The target was a (2Fe-2S) ferredoxin domain-containing protein from Acidobacteriota.

Target sequence (residues cited without a prefix): MSKLRKLSAHVLVCNHITCLRRGGKASAKTLKRALKDRDLSAQVLVTKVKCLDQCGRGPVMVVYPDGVWYGGVDEETARAIVREHLEEGHAVEKRVLHDMRDGEKK

Starting antibody Fv (heavy chain H: and light chain L:, each numbered sequentially): VH: EVQLVQSGAEVKKPGESLKISCKGSGYDFSYVSLGWVRQMPGKGLEWMGIIDLRNSDTRYSPSFQGQVTISADKSISTAYLQWSSLKASDTAMYYCARLTEFIKAYAFWGQGTLVTVSS VL: DIVMTQSPDSLAVSLGERATINCKSSQSVFNSGYGKNLLAWYQQKPGQPPKLLIYWASTRKSGVPDRFSGSGSGTDFTLTISSLQAEDVAVYYCQQNNELPATFGQGTKVEIK

This is the structural model for those sequences.
């Protein structure tokens, strides 16, 4: 019974030095704590990646499967991603860099 | 802020048609599913059906299949519940609610539309 | 269709005491894709729409007081209010959303004794 069977979301966190200098380590820690506090850790995988090529707008996080890219992700934004994006089903609009779902609209 | 605002109360006679609305704001209407729930006076909640706004797929409870029509107009972020010929037994409160797919539950509800059908 | 049966139909509990509401489904509401029981609890006060309290059987929605808890698995579920407050007077509904139609229980009215 693999962990993948329970996975409902995948958050990629930019771990490039530029994002870390902007507080990305604290934001990632806060994201993981918010997930754990709500018992969501089995359903949401958080993966640190080397670079998401958007470091000028960092800290950067991306939420799949929705394909929503966030920038300027401070600790408050990390908490909002868990509450608003995951639990409530709407993006944290003021921090959205790009929504890959926009390409699905015709 | 996410909101669902429903059309106002209706007083109708048997045999009349009716279309009530549920307008969403504060989110992208195109990525959600909206359900309709009936509550007869003094009774519990009854799930009527749902529309998936990504593809306009509609699904009905067997109890309501053929009795109502669920539709939407994405250009104005509005879902509809419609009767072609009302019955007195359609007297009820009608709620729209937004499904959050990640949690598989309804976190946002409209204020309700009271429909009264009487001679 | 999955039938949701709540017990009791009504419940009177003294302020500060524990209230326990049961919900049984006619078949399992466990979803292997989610790894969760797709059961929710709602609170409805007079003249108001329902409010989501619990999802996935046991996960409290943000902003819901921690005196509310959900438990159970498979077909047997419980909503517990550990210390009843005056503002908790309402009707409580369980709902499964594992398969359509997404059926509700008949409701349990909670009152102050």
């Amino acid at each position: 019974m693999s962990k993948l069977r329970k996975l409902s979301a995948h958050v990629l966190v930019c771990n490039h030095i530029t994002c870390l200098r902007r507080g990305g380590k604290a934001s990632a820690k806060t994201l993981k704590r918010a997930l754990k506090d709500r018992d969501l850790s089995a359903q949401v995988l958080v993966t640190k990646v080397k670079c998401l090529d958007q470091c000028g707008r960092g800290p950067v996080m991306v939420v799949y499967p929705d394909g929503v890219w966030y920038g300027g992700v401070d600790e408050e934004t990390a908490r909002a991603i868990v509450r608003e994006h995951l639990e409530e089903g709407h993006a944290v609009e003021k921090r959205v860099l790009h929504d890959m779902r926009d390409g699905e609209k015709k | 802020e996410v909101q669902l605002v429903q059309s106002g109360a209706e007083v109708k006679k048997p045999g009349e048609s009716l279309k009530i609305s549920c307008k969403g704001s504060g989110y992208d209407f195109s990525y959600v599913s909206l359900g309709w729930v009936r509550q007869m006076p003094g009774k519990g909640l009854e799930w009527m059906g749902i529309i998936d706004l990504r593809n306009s797929d509609t699904r009905y409870s067997p109890s309501f299949q053929g009795q109502v029509t669920i539709s939407a107009d994405k250009s104005i972020s509005t879902a509809y519940l419609q009767w072609s010929s009302l019955k007195a037994s359609d007297t009820a409160m009608y709620y729209c609610a937004r499904l959050t797919e990640f949690i598989k539950a309804y976190a946002f509800w409209g204020q309700g539309t009271l429909v009264t059908v009487s001679s | 269709d999955i039938v949701m049966t709540q017990s009791p139909d009504s419940l009177a509990v003294s302020l500060g005491e524990r209230a326990t509401i049961n919900c049984k489904s006619s078949q399992s509401v466990f979803n292997s894709g989610y790894g969760k029981n797709l059961l929710a609890w709602y609170q409805q006060k007079p003249g108001q729409p329902p409010k989501l309290l619990i999802y996935w059987a046991s996960t409290r929605k943000s902003g819901v007081p921690d005196r509310f808890s959900g438990s159970g698995s498979g077909t047997d579920f419980t909503l517990t209010i550990s210390s009843l407050q005056a503002e908790d007077v309402a009707v409580y509904y369980c709902q499964q959303n594992n398969e359509l139609p997404a059926t509700f229980g008949q409701g349990t009215k909670v009152e102050i004794k």

All structures and outcomes were computed rather than measured, so the effects on binding are predictions that have not been tested experimentally.

## Mutant 1

The starting design, which served as the first template, received L:Tyr34Arg + L:Tyr55Thr. L:Tyr34 in CDR-L1 only grazed Lys6, Ser8 and Gln43, whereas framework residue L:Tyr55 packed against Glu87 and hydrogen-bonded to it. The pair was expected to reduce affinity greatly, and the mutant could not be placed reliably on the target. Threonine may have been too short to reach Glu87, and arginine may have been repelled by Lys6.

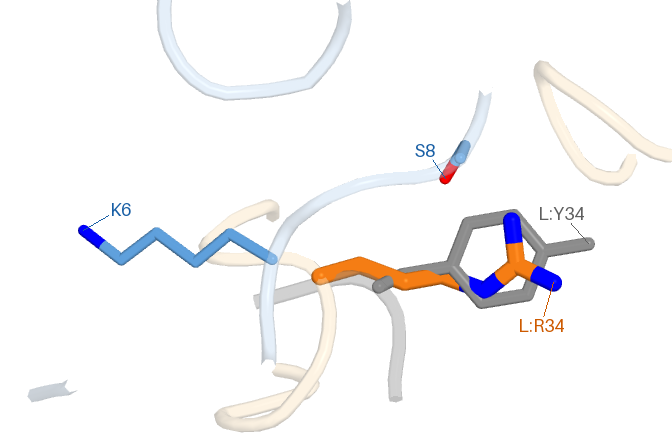
L:Tyr34Arg near Lys6 and Ser8, with the old side chain in gray, the new one in orange and target residues in blue. The close-ups each come from a single predicted structure, whose polar contacts are dashed; the text goes by what most predictions agree on, which may be fewer bonds.

## Mutant 2

In H:Tyr31Arg + H:Ile103Phe, the CDR-H1 tyrosine had rested on Arg101 and hydrogen-bonded to the backbone of Arg101 and Asp102, while the CDR-H3 isoleucine had lain against Glu87. A large reduction in affinity was expected, and the binding mode became uncertain. Charge repulsion from Arg101 or crowding by phenylalanine could have been responsible.

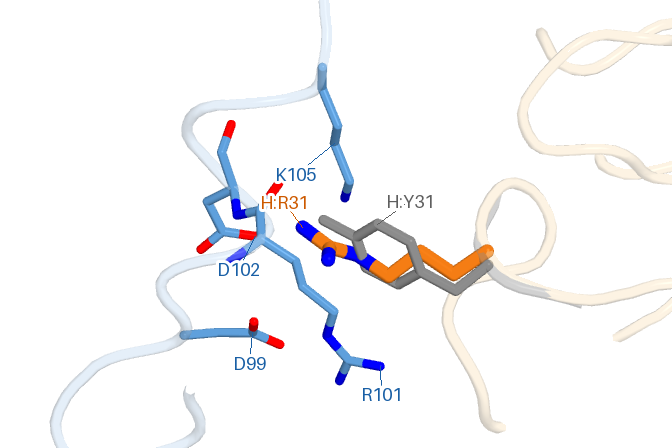
H:Tyr31Arg laid onto the template's pose, with Asp99, Arg101, Asp102 and Lys105.

## Mutant 3

H:Asp28Asn + H:Arg98Tyr removed two charges. H:Asp28 in CDR-H1 had formed a salt bridge with Lys105, although it lay near the like-charged Asp102, and H:Arg98 in CDR-H3 had hydrogen-bonded to the Glu88 backbone. The mutant was expected to reduce affinity and gave no dependable model of the complex. Losing either polar interaction might account for this.

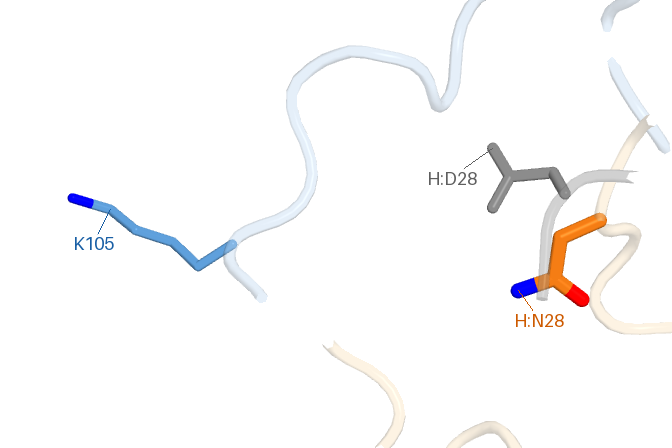
H:Asp28Asn beside Lys105.

## Mutant 4

H:Asp28Tyr + H:Arg98Pro replaced the same partners of Lys105 and the Glu88 backbone. Affinity was again expected to fall, and the pose remained unresolved. Tyrosine cannot form a salt bridge, and proline donates no hydrogen bond and may have distorted the base of CDR-H3. Because both positions changed together each time, their contributions could not be separated.

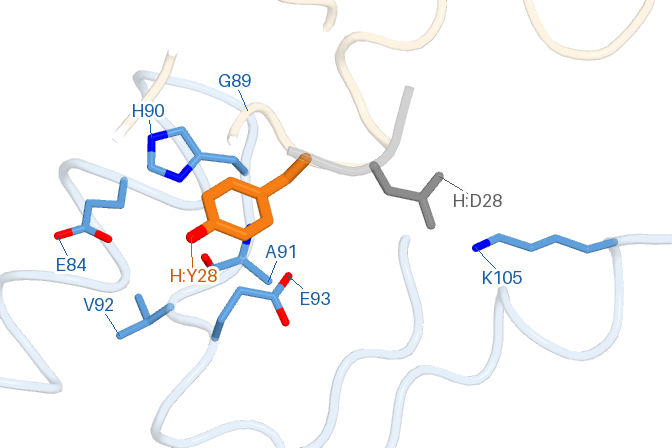
H:Asp28Tyr laid onto the template's pose, with Glu84, Gly89 to Glu93 and Lys105.

## Mutant 5

H:Ala107Leu + L:Tyr34Ile altered a CDR-H3 alanine with no lasting target contact and the tyrosine that skimmed Lys6, Ser8 and Gln43. This combination was expected to enhance affinity and became the template. H:Leu107 packed against Glu88, and the backbone of L:Ile34 hydrogen-bonded to Gln43. Nearby, L:Lys61 gained packing on Glu88 and L:Ser62 a hydrogen bond to Arg83, while H:Tyr31 lost its bond to Asp102. Leucine plausibly filled space beside Glu88, and isoleucine may have let CDR-L1 settle closer.

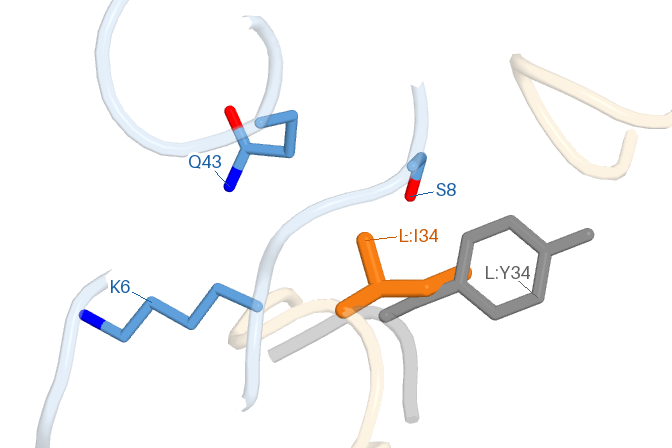
L:Tyr34Ile with Lys6, Ser8 and Gln43.

## Mutant 6

The next substitutions were H:Phe102Ile + L:Gly33Asn. The CDR-H3 phenylalanine had nestled among Ser8, Leu40, Gln43, Val44 and Leu86, and the CDR-L1 glycine had brushed Arg5 and Lys6. Affinity was expected to stay essentially unchanged, so the template was kept. Isoleucine no longer reached Leu40 or Val44, and H:Ile103 lost contact with Glu87. New hydrogen bonds from L:Asn33 to Arg5 and from L:Thr59 to Asp39 may have offset the poorer packing.

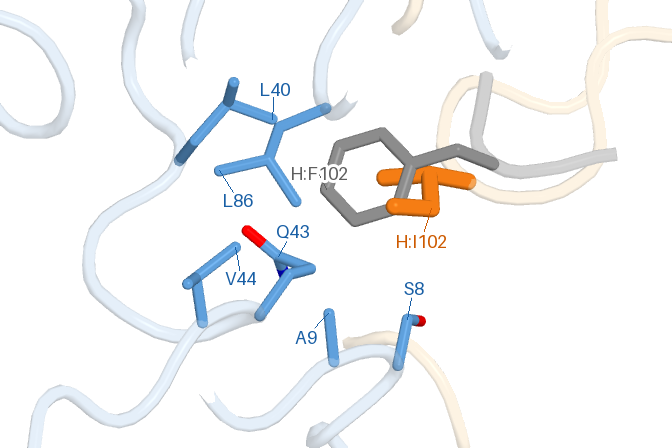
H:Phe102Ile among Ser8, Ala9, Leu40, Gln43, Val44 and Leu86.

## Mutant 7

L:Gly33Gln + L:Lys61Tyr changed the same glycine near Arg5 and Lys6, along with a CDR-L2 lysine that formed salt bridges with Glu87 and Glu88 despite the proximity of Arg83. The expected effect was reduced affinity. Glutamine made only glancing contacts, while tyrosine packed on both glutamates and hydrogen-bonded to Glu88. A neutral side chain was probably a poor exchange for a positive charge at this acidic patch.

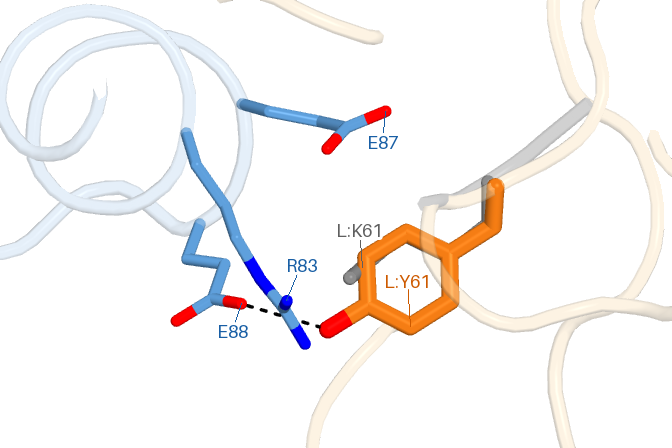
L:Lys61Tyr with Arg83, Glu87 and Glu88.

## Mutant 8

H:Tyr31Trp + L:Lys36Arg enlarged the aromatic residue lying on Arg101 and exchanged the CDR-L1 lysine paired with Asp39. Together they were expected to enhance affinity, and both were carried forward. Tryptophan packed against Glu104 as well as Arg101. Arginine kept the salt bridge, added hydrogen bonds to the Asp39 backbone and Gln43, and packed on Gln43. Each substitution appeared to extend an existing interaction, through a broader ring or a guanidinium group able to bridge several acceptors.

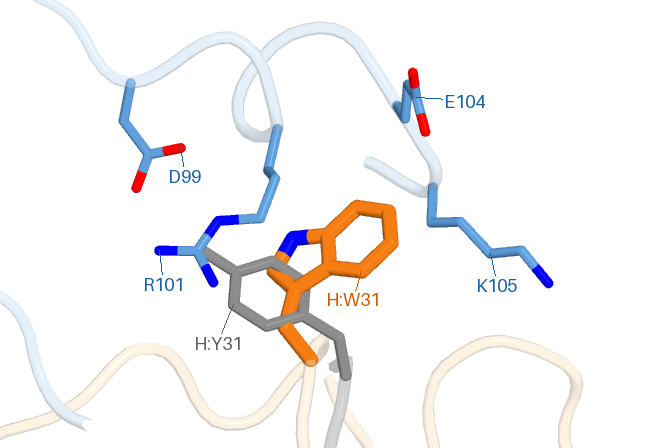
H:Tyr31Trp with Asp99, Arg101, Glu104 and Lys105.

## Mutant 9

H:Phe102Tyr + H:Phe108Tyr added a hydroxyl to two CDR-H3 rings. The first had contacted Ser8, Ala9, Leu40, Gln43, Val44 and Leu86, and the second Glu88 and His90. Affinity was expected to drop sharply, and no credible pose emerged. Burying a hydroxyl in the largely nonpolar pocket around H:Phe102 was a plausible cause, although position 108 may also have contributed.

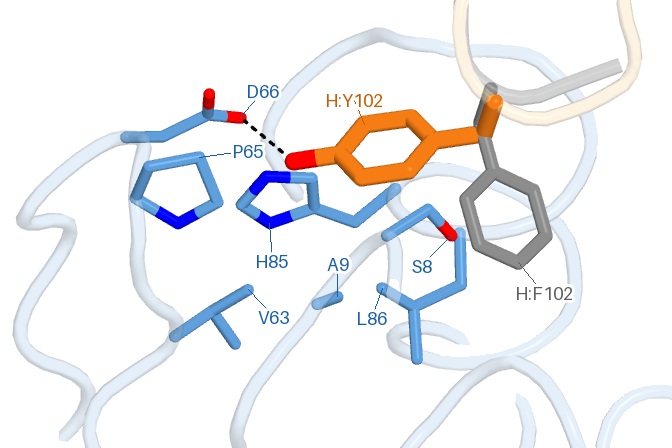
H:Phe102Tyr with Ser8, Ala9, Val63, Pro65, Asp66, His85 and Leu86.

## Mutant 10

In L:Gly33Asp + L:Arg36Ile, the glycine had lain at the edge of Arg5 and Lys6, and the arginine had linked Asp39 and Gln43. These substitutions were expected to reduce affinity. Aspartate formed a salt bridge with Arg5, but isoleucine retained only the packing on Gln43, and L:Ile34 lost its backbone bond to that residue. The new ion pair apparently could not replace the polar network around L:Arg36.

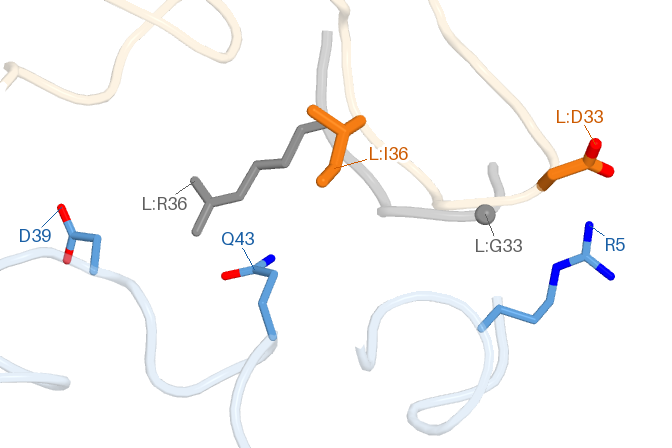
L:Arg36Ile and L:Gly33Asp with Arg5, Asp39 and Gln43.

## Mutant 11

H:Thr100Gly + L:Ile34Gln replaced a CDR-H3 threonine packed against Glu88 and the isoleucine that both packed on Gln43 and bonded to it through the backbone. A marked loss of affinity was expected. Glycine made no persistent contact, and glutamine kept the backbone bond without the packing, although L:Ser32 gained a backbone bond to Arg5. Both sites probably suffered from looser packing, and glycine may also have made CDR-H3 more flexible.

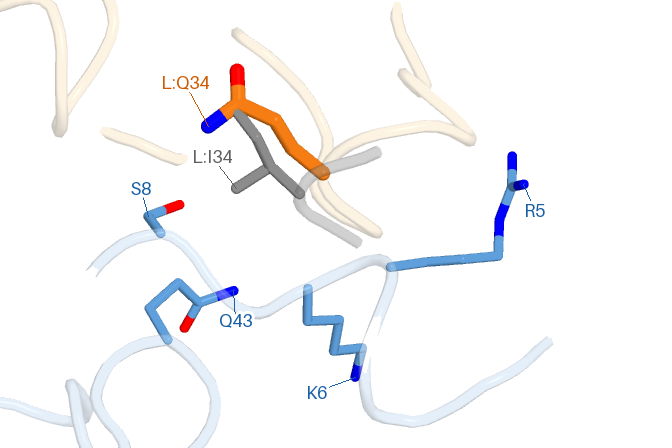
L:Ile34Gln with Arg5, Lys6, Ser8 and Gln43.

## Mutant 12

H:Trp31Arg + L:Arg36Lys removed the ring lying on Arg101 and Glu104 and returned the partner of Asp39 and Gln43 to lysine. The mutant was expected to have reduced affinity. H:Arg31 packed on Arg101 and hydrogen-bonded to its backbone, but brought like charges together and lost Glu104. Lysine kept only the Asp39 salt bridge. Both mutants with arginine at H:31 had thus fared poorly, consistent with repulsion, though neither isolated it.

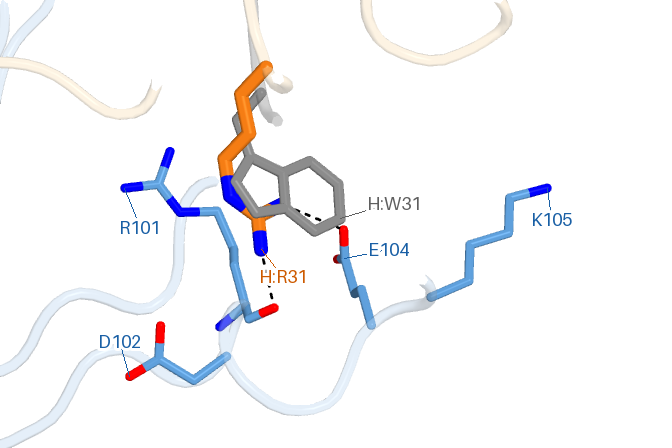
H:Trp31Arg with Arg101, Asp102, Glu104 and Lys105.

## Mutant 13

H:Gly26Asp + H:Asp57Val involved a CDR-H1 glycine in marginal contact with His90 and a CDR-H2 aspartate with no stable target contact. Enhanced affinity was expected, and the mutant became the template. Neither new side chain gained an interaction, so direct contacts did not explain the result. However, H:Tyr27 now packed on Ala91 and Glu93 and hydrogen-bonded to Asp99, and H:Asp28 was no longer close to Asp102. A shift of CDR-H1 may have outweighed the loss of H:Trp31 packing on Glu104 and of the H:Arg98 bond to Glu88.

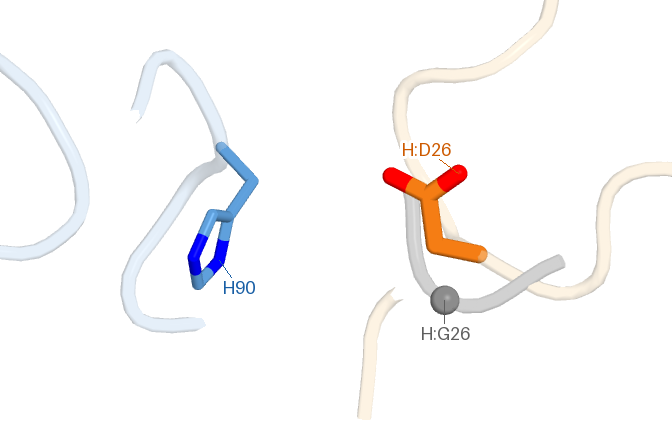
H:Gly26Asp beside His90.

## Mutant 14

H:Val32Thr + H:Phe102Ile changed a CDR-H1 valine that did not steadily touch the target and the phenylalanine in the Leu40, Val44 and Leu86 pocket. The pair was expected to reduce affinity severely. Threonine gained no contact, and isoleucine reached only Ser8, Leu86 and Glu87. L:Lys61 also lost its salt bridge with Glu87, and L:Arg36 its packing on Gln43. Since isoleucine had been tolerated in mutant 6, the difference may have reflected the absence of L:Asn33, the altered template or the threonine itself.

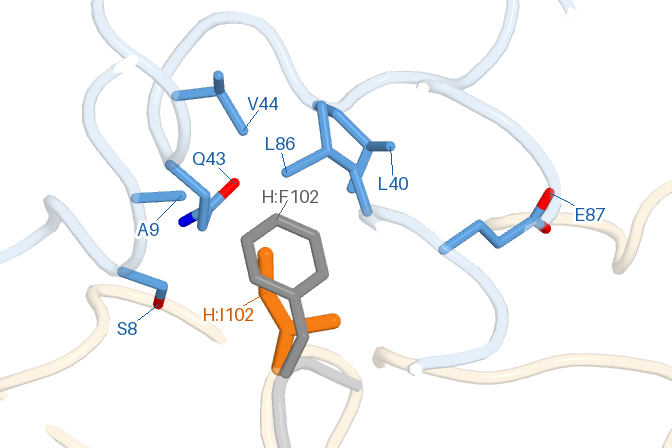
H:Phe102Ile with Ser8, Ala9, Leu40, Gln43, Val44, Leu86 and Glu87.

## Mutant 15

H:Phe102Leu + L:Thr59Val replaced that same pocket residue and a CDR-L2 threonine that lightly touched Arg38 and Asp39. Lower affinity was expected, and the template was retained. Valine packed against Asp39, but leucine contacted only Ser8 and Leu86. Like isoleucine, it seemed unable to fill the space occupied by the aromatic ring.

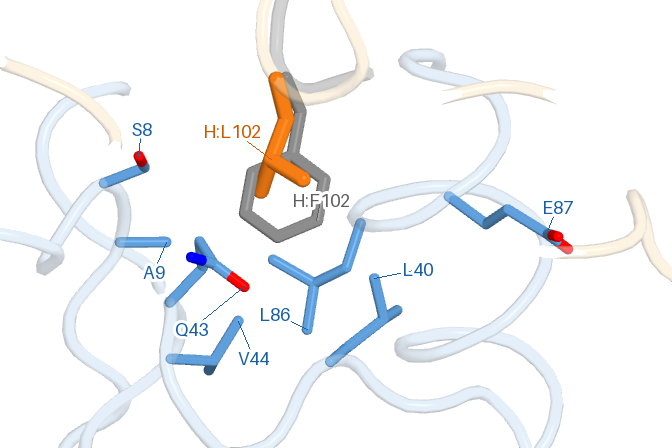
H:Phe102Leu with Ser8, Ala9, Leu40, Gln43, Val44, Leu86 and Glu87.

## The final design and the target's preferences

Mutant 13 was the best design overall, combining H:Gly26Asp + H:Tyr31Trp + H:Asp57Val + H:Ala107Leu + L:Tyr34Ile + L:Lys36Arg. Its interface was modeled with confidence, and it was expected to enhance affinity greatly over the starting design.

Final sequence: VH: EVQLVQSGAEVKKPGESLKISCKGSDYDFSWVSLGWVRQMPGKGLEWMGIIDLRNSVTRYSPSFQGQVTISADKSISTAYLQWSSLKASDTAMYYCARLTEFIKAYLFWGQGTLVTVSS VL: DIVMTQSPDSLAVSLGERATINCKSSQSVFNSGIGRNLLAWYQQKPGQPPKLLIYWASTRKSGVPDRFSGSGSGTDFTLTISSLQAEDVAVYYCQQNNELPATFGQGTKVEIK

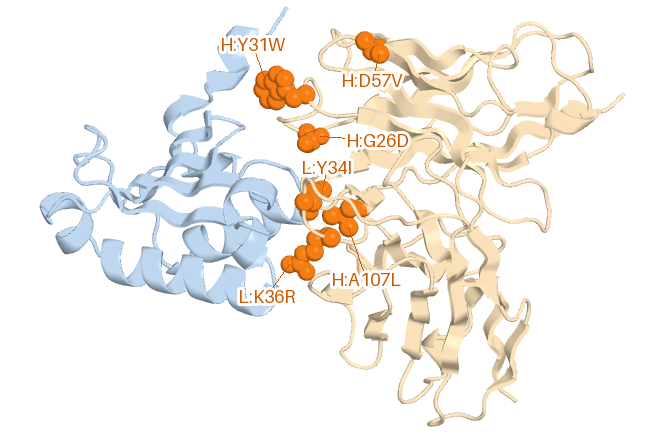
The final complex, with the target in pale blue, the binder in pale orange and the side chains that differ from the start as orange spheres.

The predictions favored phenylalanine at H:102, filling the pocket lined by Leu40, Val44 and Leu86. Around the helical Glu87 and Glu88, they favored a positive charge at L:61, hydrogen bonding from L:Tyr55 and L:Ser62, and close packing from H:Thr100, H:Ile103, H:Leu107 and H:Phe108. Asp39 and Gln43 were best served by arginine at L:36, supported by isoleucine at L:34. Arg101 suited a broad aromatic ring at H:31 and, in the final model, formed a salt bridge with H:Asp28. Beside them, H:Tyr27 reached Ala91, Glu93 and Asp99, and H:Arg98 bonded to the Gly89 backbone.

With the caveat that substitutions were always made in pairs, the predictions argued against smaller or hydroxylated side chains at H:102, a positive charge facing Arg101, glycine at H:100, and removal of the charges at L:36, L:61, H:28 or H:98. Added contacts with Arg5 at the edge of the site never accompanied an expected gain in affinity, so the models favored preserving the central packing and salt bridges and extending them.